Binding a mixed surface on an activator of Hsp90 ATPase homologue

A surface that sets hydrophobic side chains beside carboxylates poses two chemical problems: a binder must cover the former closely without stripping water from the latter and leaving them unpartnered. Such a site lay on the target here, an activator of Hsp90 ATPase homologue 1/2-like C-terminal domain-containing protein from Gammaproteobacteria. Nothing was measured; all structures and effects on binding were predicted by a model.

Target sequence: MPWAHFWKSATQRRSDMALAVENPSETVQLRHHYNAPREQVFRAWTDPEALGQWFGPQSHTCKVEKLDVREGGDYQLRLIPTDENEDSDCGGNASADSICAGTFVSIQAPEKLVMTFGWIQNGADISDTLISVRFVEADGGTDLVLTHERLPTEEMRQAHAGGWQSSLECLETFLRI

Starting binder: MWREELREMLDRAREEAASLPEEERPLYGPVLFFRPPDPSLTREERRERRRIIRRFLEEIARQ

The binder had 63 residues in three helices. Each variant was compared with the parent, the best design up to that point.

Swapping in Y28->A and P30->L was predicted to leave a weaker binder. On the binder's second helix, Y28 had grazed target T153 and E155, while P30 lay against target W119. The variant had no reliable placement, and neither mutation could be blamed alone.

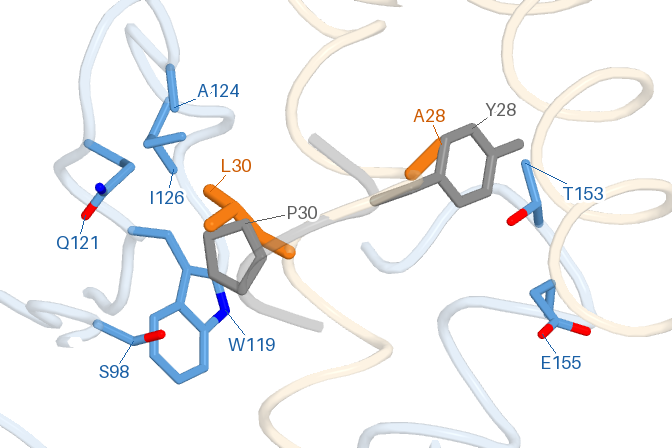
The Y28->A and P30->L sites near target W119, T153 and E155, with old side chains gray, new ones orange and target residues blue. Only one of the repeated predictions is pictured each time, with dashes for its possible hydrogen bonds; the description keeps to bonds found in a majority of the models.

Predicted binding by the R35->D variant trailed that of the parent, and its position on the target became uncertain. Binder R35, in a loop, had formed a salt bridge with target E155 and touched A159. An aspartate there probably replaced attraction with repulsion.

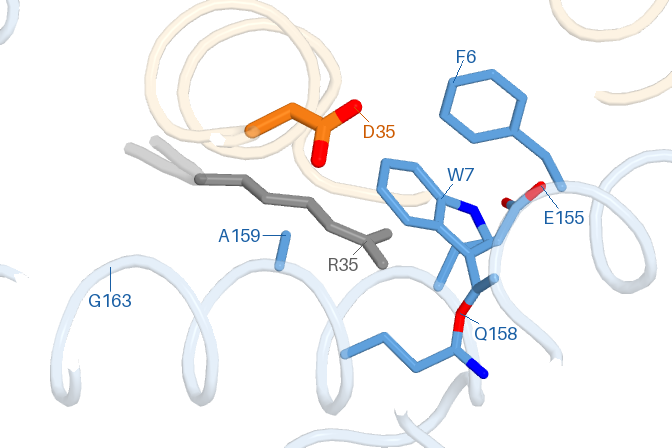
R35->D near target E155, Q158 and A159.

With R12->Q, F34->N and R43->S, the complex was expected to form less readily. Binder R12 and R43 had paired with target E155 and E86, while F34, on the second helix, filled a pocket lined by target P57, L79, W119, H160, G163 and W164. No convincing complex emerged. A small amide seemed ill suited to that pocket, though the charges were lost at the same time.

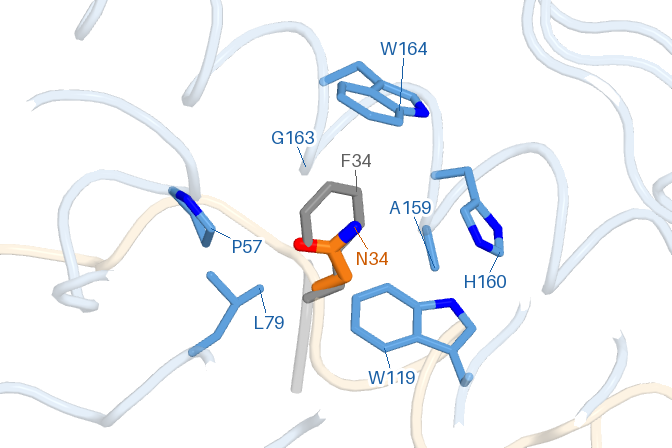
F34->N, overlaid on the parent's pose, among target P57, L79, W119 and W164.

In the model, E23->S left the binder about as good at binding. Neither side chain made a steady contact from this second-helix position, and the parent was retained.

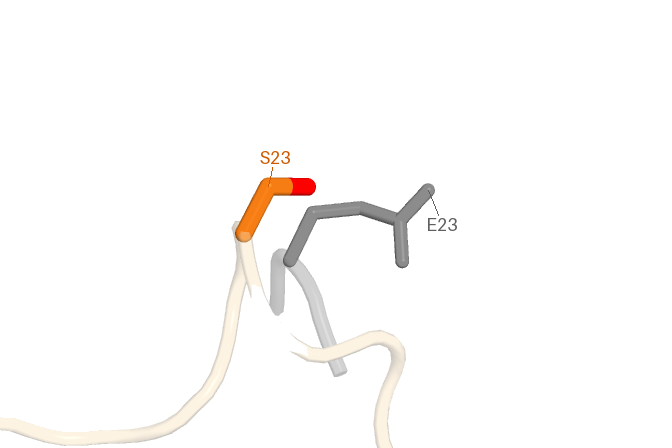
E23->S, with no target residue close enough to be drawn.

Given L27->N, the variant was expected to surpass the parent by far, and it became the new parent. The second-helix leucine had rested on target Q121 and I126. Asparagine kept the I126 contact and hydrogen-bonded to Q121, while binder Y28 gained a hydrogen bond to target T153. The amide apparently satisfied a polar group that leucine could only cover.

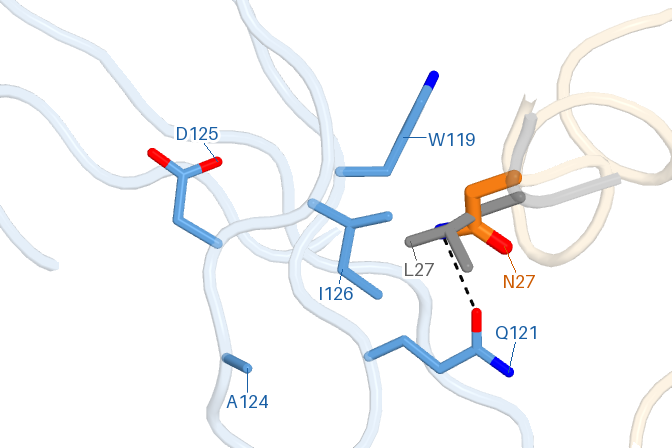
L27->N beside target Q121 and I126.

Introducing A13->Q made for a much weaker binder in the prediction, with no dependable bound arrangement. Binder A13, on the first helix, had sat against target E155, perhaps too closely to admit a longer side chain.

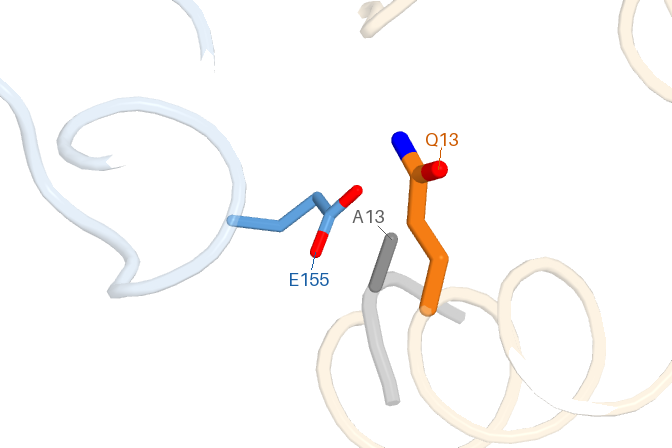
A13->Q beside target E155.

Computed binding by the variant with R12->L and R50->D fell far behind the parent's. Binder R12 had bridged to target E155, and R50, on the third helix, to target D83 and E84. The variant could not be placed with confidence, plausibly because it removed both cations and brought an acid toward acids.

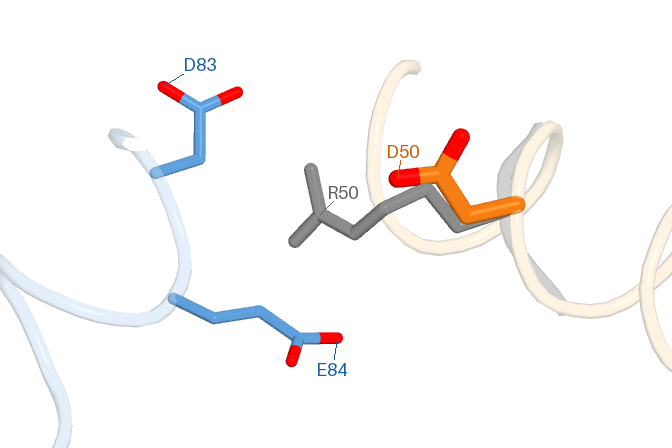
R50->D, overlaid on the parent's pose, near target D83 and E84.

With E24->Q and Y28->L, the complex was predicted to form more readily, and both were carried forward. Position 24 had no steady contact before or after, and L28 gave up the tyrosine's hydrogen bond to target T153 and its packing on E155 and M156. Elsewhere, binder L20 settled against target P152 and T153, and R35 regained its bridge to E155. The gain may have been indirect, since the mutated residues' own contacts did not explain it.

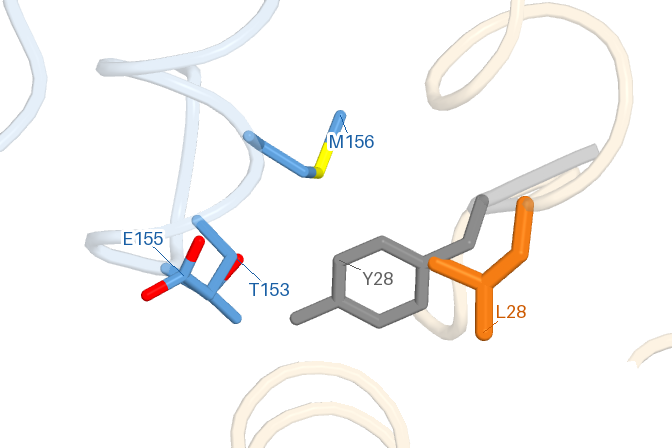
Y28->L near target T153, E155 and M156.

In the model, P30->G and V31->A made the binder better at binding, and this variant became the parent. G30 only brushed target S98 and W119, where proline had packed, and A31 kept valine's contact with target M156 but not H160. Binder P26 and L28 gained packing on the target, suggesting that smaller residues let the second helix seat better.

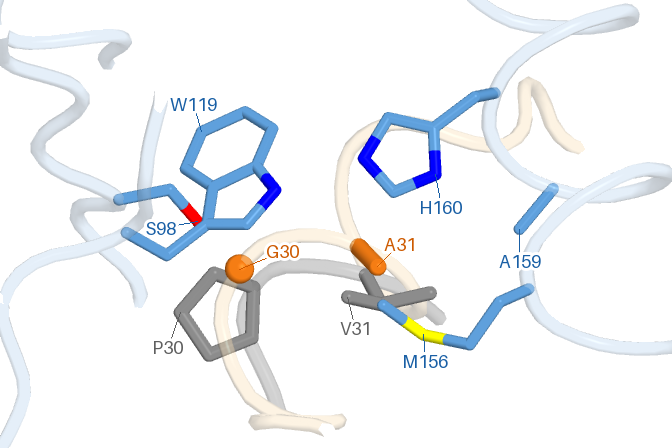
P30->G and V31->A near target S98, W119, M156 and H160.

Given E23->S, P26->A and A61->L, the variant was expected to outdo the parent, and it was adopted. The binder shifted on the target. S23 hydrogen-bonded to target D128, A26 met Q121 where proline had touched P152, T153 and M156, and L61 on the third helix also reached Q121. Binder Q24 gained a hydrogen bond to the backbone of target R150. As E23->S alone had earlier made little difference, any benefit from it probably depended on the new setting.

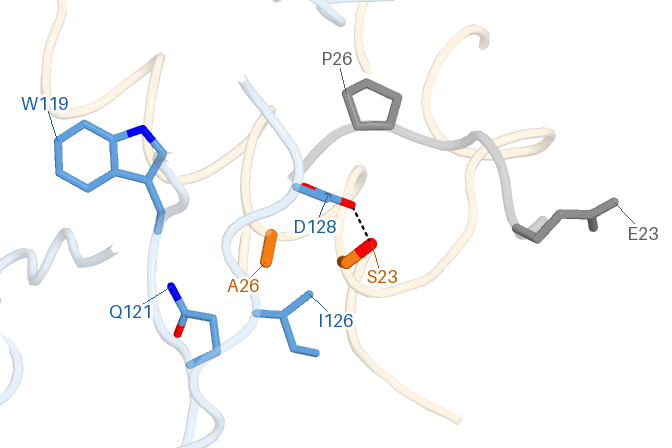
P26->A and E23->S near target Q121 and D128, with the old binder overlaid on the new pose.

Swapping in F34->Y, R47->N and R54->H was predicted to weaken binding. Y34 kept the pocket contacts and added a hydrogen bond to target S167. On the third helix, however, the shorter replacements lost the arginines' hydrogen bonds to the backbone of target D83 and S95. Those losses, or the cost of burying a hydroxyl, may have outweighed the new bond.

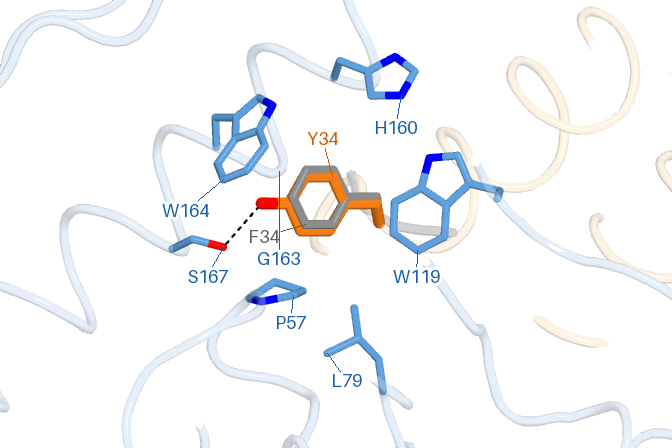
F34->Y among target W119, H160, W164 and S167.

Modelled binding by the variant with E16->V and F34->G lagged far behind the parent's, with no trustworthy pose. Binder E16, on the first helix, had hydrogen-bonded to target T153 and the backbone of E154 and E155. Valine's side chain could not do so, and glycine had nothing to put in the pocket, so either could have been responsible.

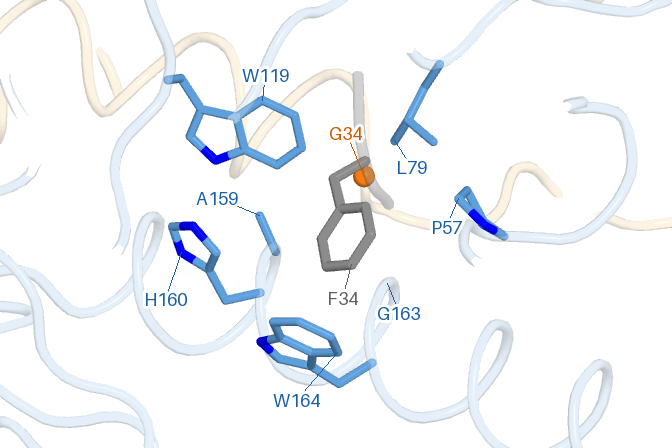
F34->G, overlaid on the parent's pose, near target L79, W119 and W164.

With A13->M, A31->E and L61->Y, the complex was expected to form far less readily. M13 and Y61 still touched target E155 and Q121, respectively, while E31 lay on target M156 and H160, where alanine had met A159 and H160. Binder E16 and Q24 lost their bonds to the target backbone. Crowding, or a carboxylate partly shielded from water, was a plausible cause.

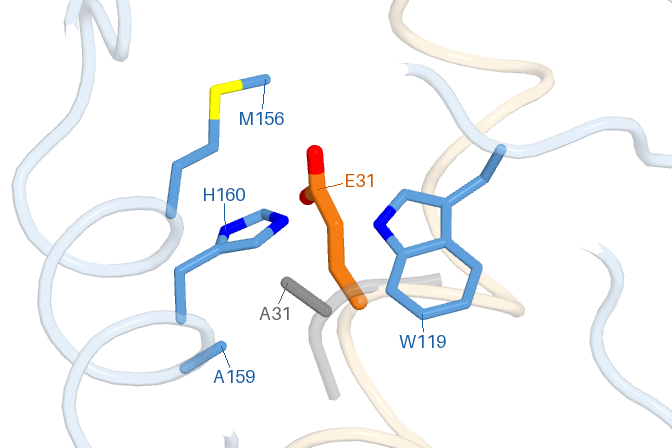
A31->E near target M156, A159 and H160.

In the model, R12->Y, E16->Q and R43->L left the binder worse at binding. Y12 and L43 kept their packing on target E155 and D83 but lost the salt bridges to E155 and E86. Q16 touched target T153 without glutamate's hydrogen bonds. Packing alone apparently did not replace the polar interactions.

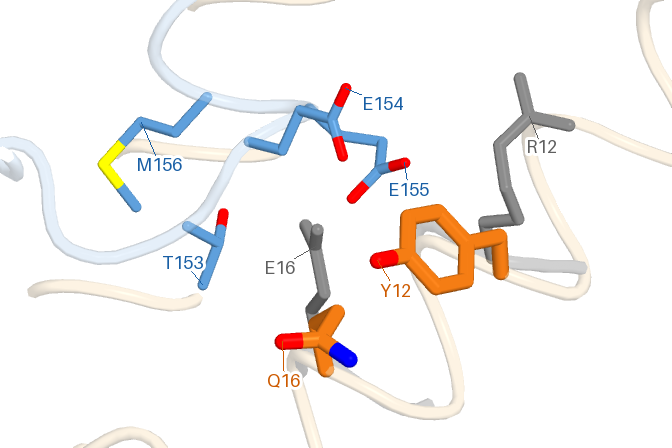
R12->Y and E16->Q near target T153, E154 and E155.

Given R43->E, the variant was expected roughly to equal the parent, which was kept. This third-helix position still touched target D83 but lost its bridge to E86. Tolerance of a charge reversal suggested that this bridge contributed little, perhaps because water screened it.

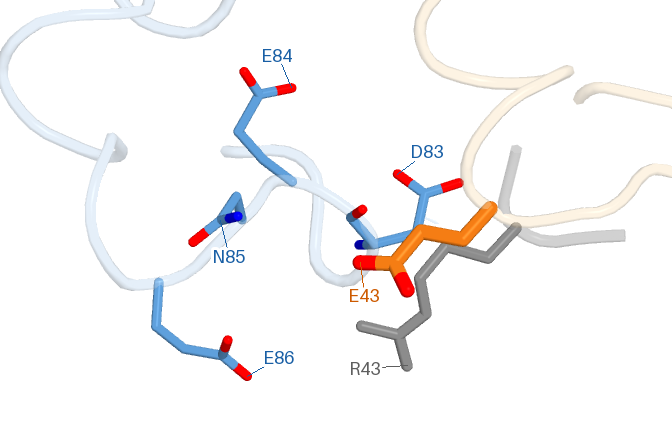
R43->E near target D83 and E86.

Introducing L20->M and G30->L gave about the same predicted binding, and neither was retained. In the loop before the second helix, M20 reached target M156 as well as T153, and L30 packed on target W119. Binder Q24 lost its bond to the backbone of target R150, so gains and losses may have cancelled.

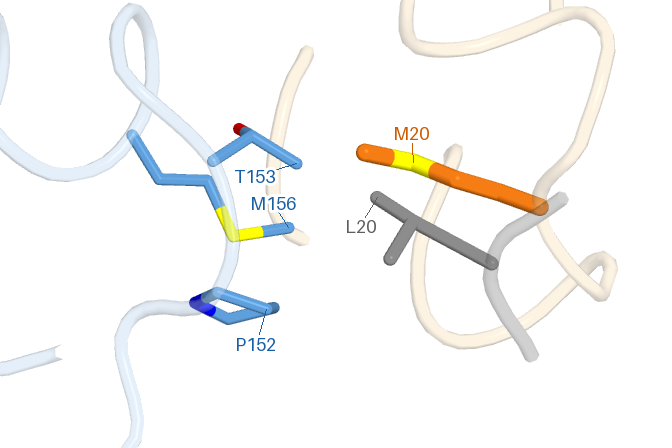
L20->M near target T153 and M156.

Computed binding by the variant with E16->Y, G30->I and R54->H trailed the parent's by a wide margin. Y16 lay on target P152 and T153 without glutamate's hydrogen bonds, I30 pressed on target W119 and Q121, and H54 lost the bond to the S95 backbone. The missing hydrogen bonds offered a likely explanation, although no mutation was isolated.

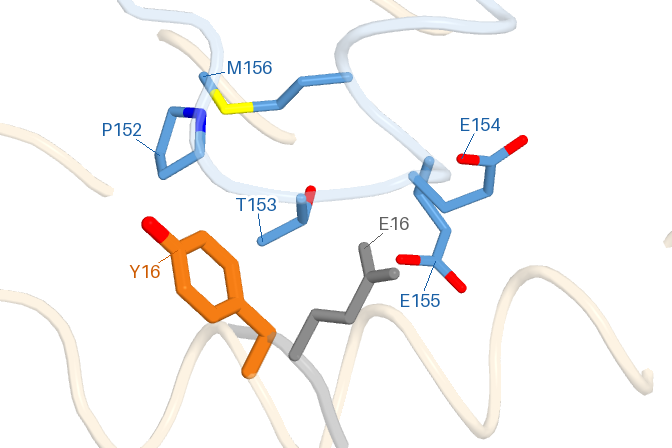
E16->Y near target P152, T153, E154 and E155.

The best design carried E23->S, E24->Q, P26->A, L27->N, Y28->L, P30->G, V31->A and A61->L. It was predicted to bind far better than the starting binder, with a confidently modelled interface.

Final binder: MWREELREMLDRAREEAASLPESQRANLGGALFFRPPDPSLTREERRERRRIIRRFLEEILRQ

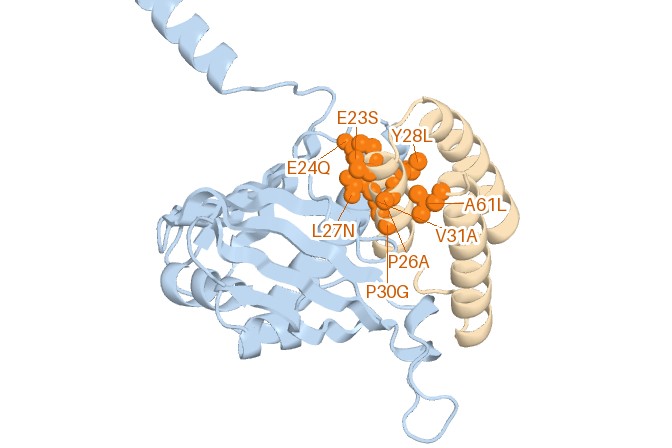
The final complex, with the target pale blue, the binder pale orange and the mutated side chains as orange spheres.

The predictions favored a second helix with phenylalanine at binder position 34, in the pocket around target W119 and W164, and asparagine at 27, which ultimately hydrogen-bonded to target D128 and the W119 backbone. Small residues suited binder positions 13, 26 and 31, whereas 30 accepted glycine or, in one setting, leucine. Binder S23 and Q24 supplied further hydrogen bonds, and L28 and L61 supplied packing.

Around that helix, the predictions favored glutamate at binder position 16, facing the backbone of target E154 and E155, and arginines at 12, 47, 50 and 54, although these were only changed in combination. The charge at 43 mattered little. The choices to avoid were an acid at binder position 35 and glutamine at 13 and, less certainly, acids at 31 or 50, an emptied pocket at 34, and added bulk at the expense of hydrogen bonds to the target's backbone.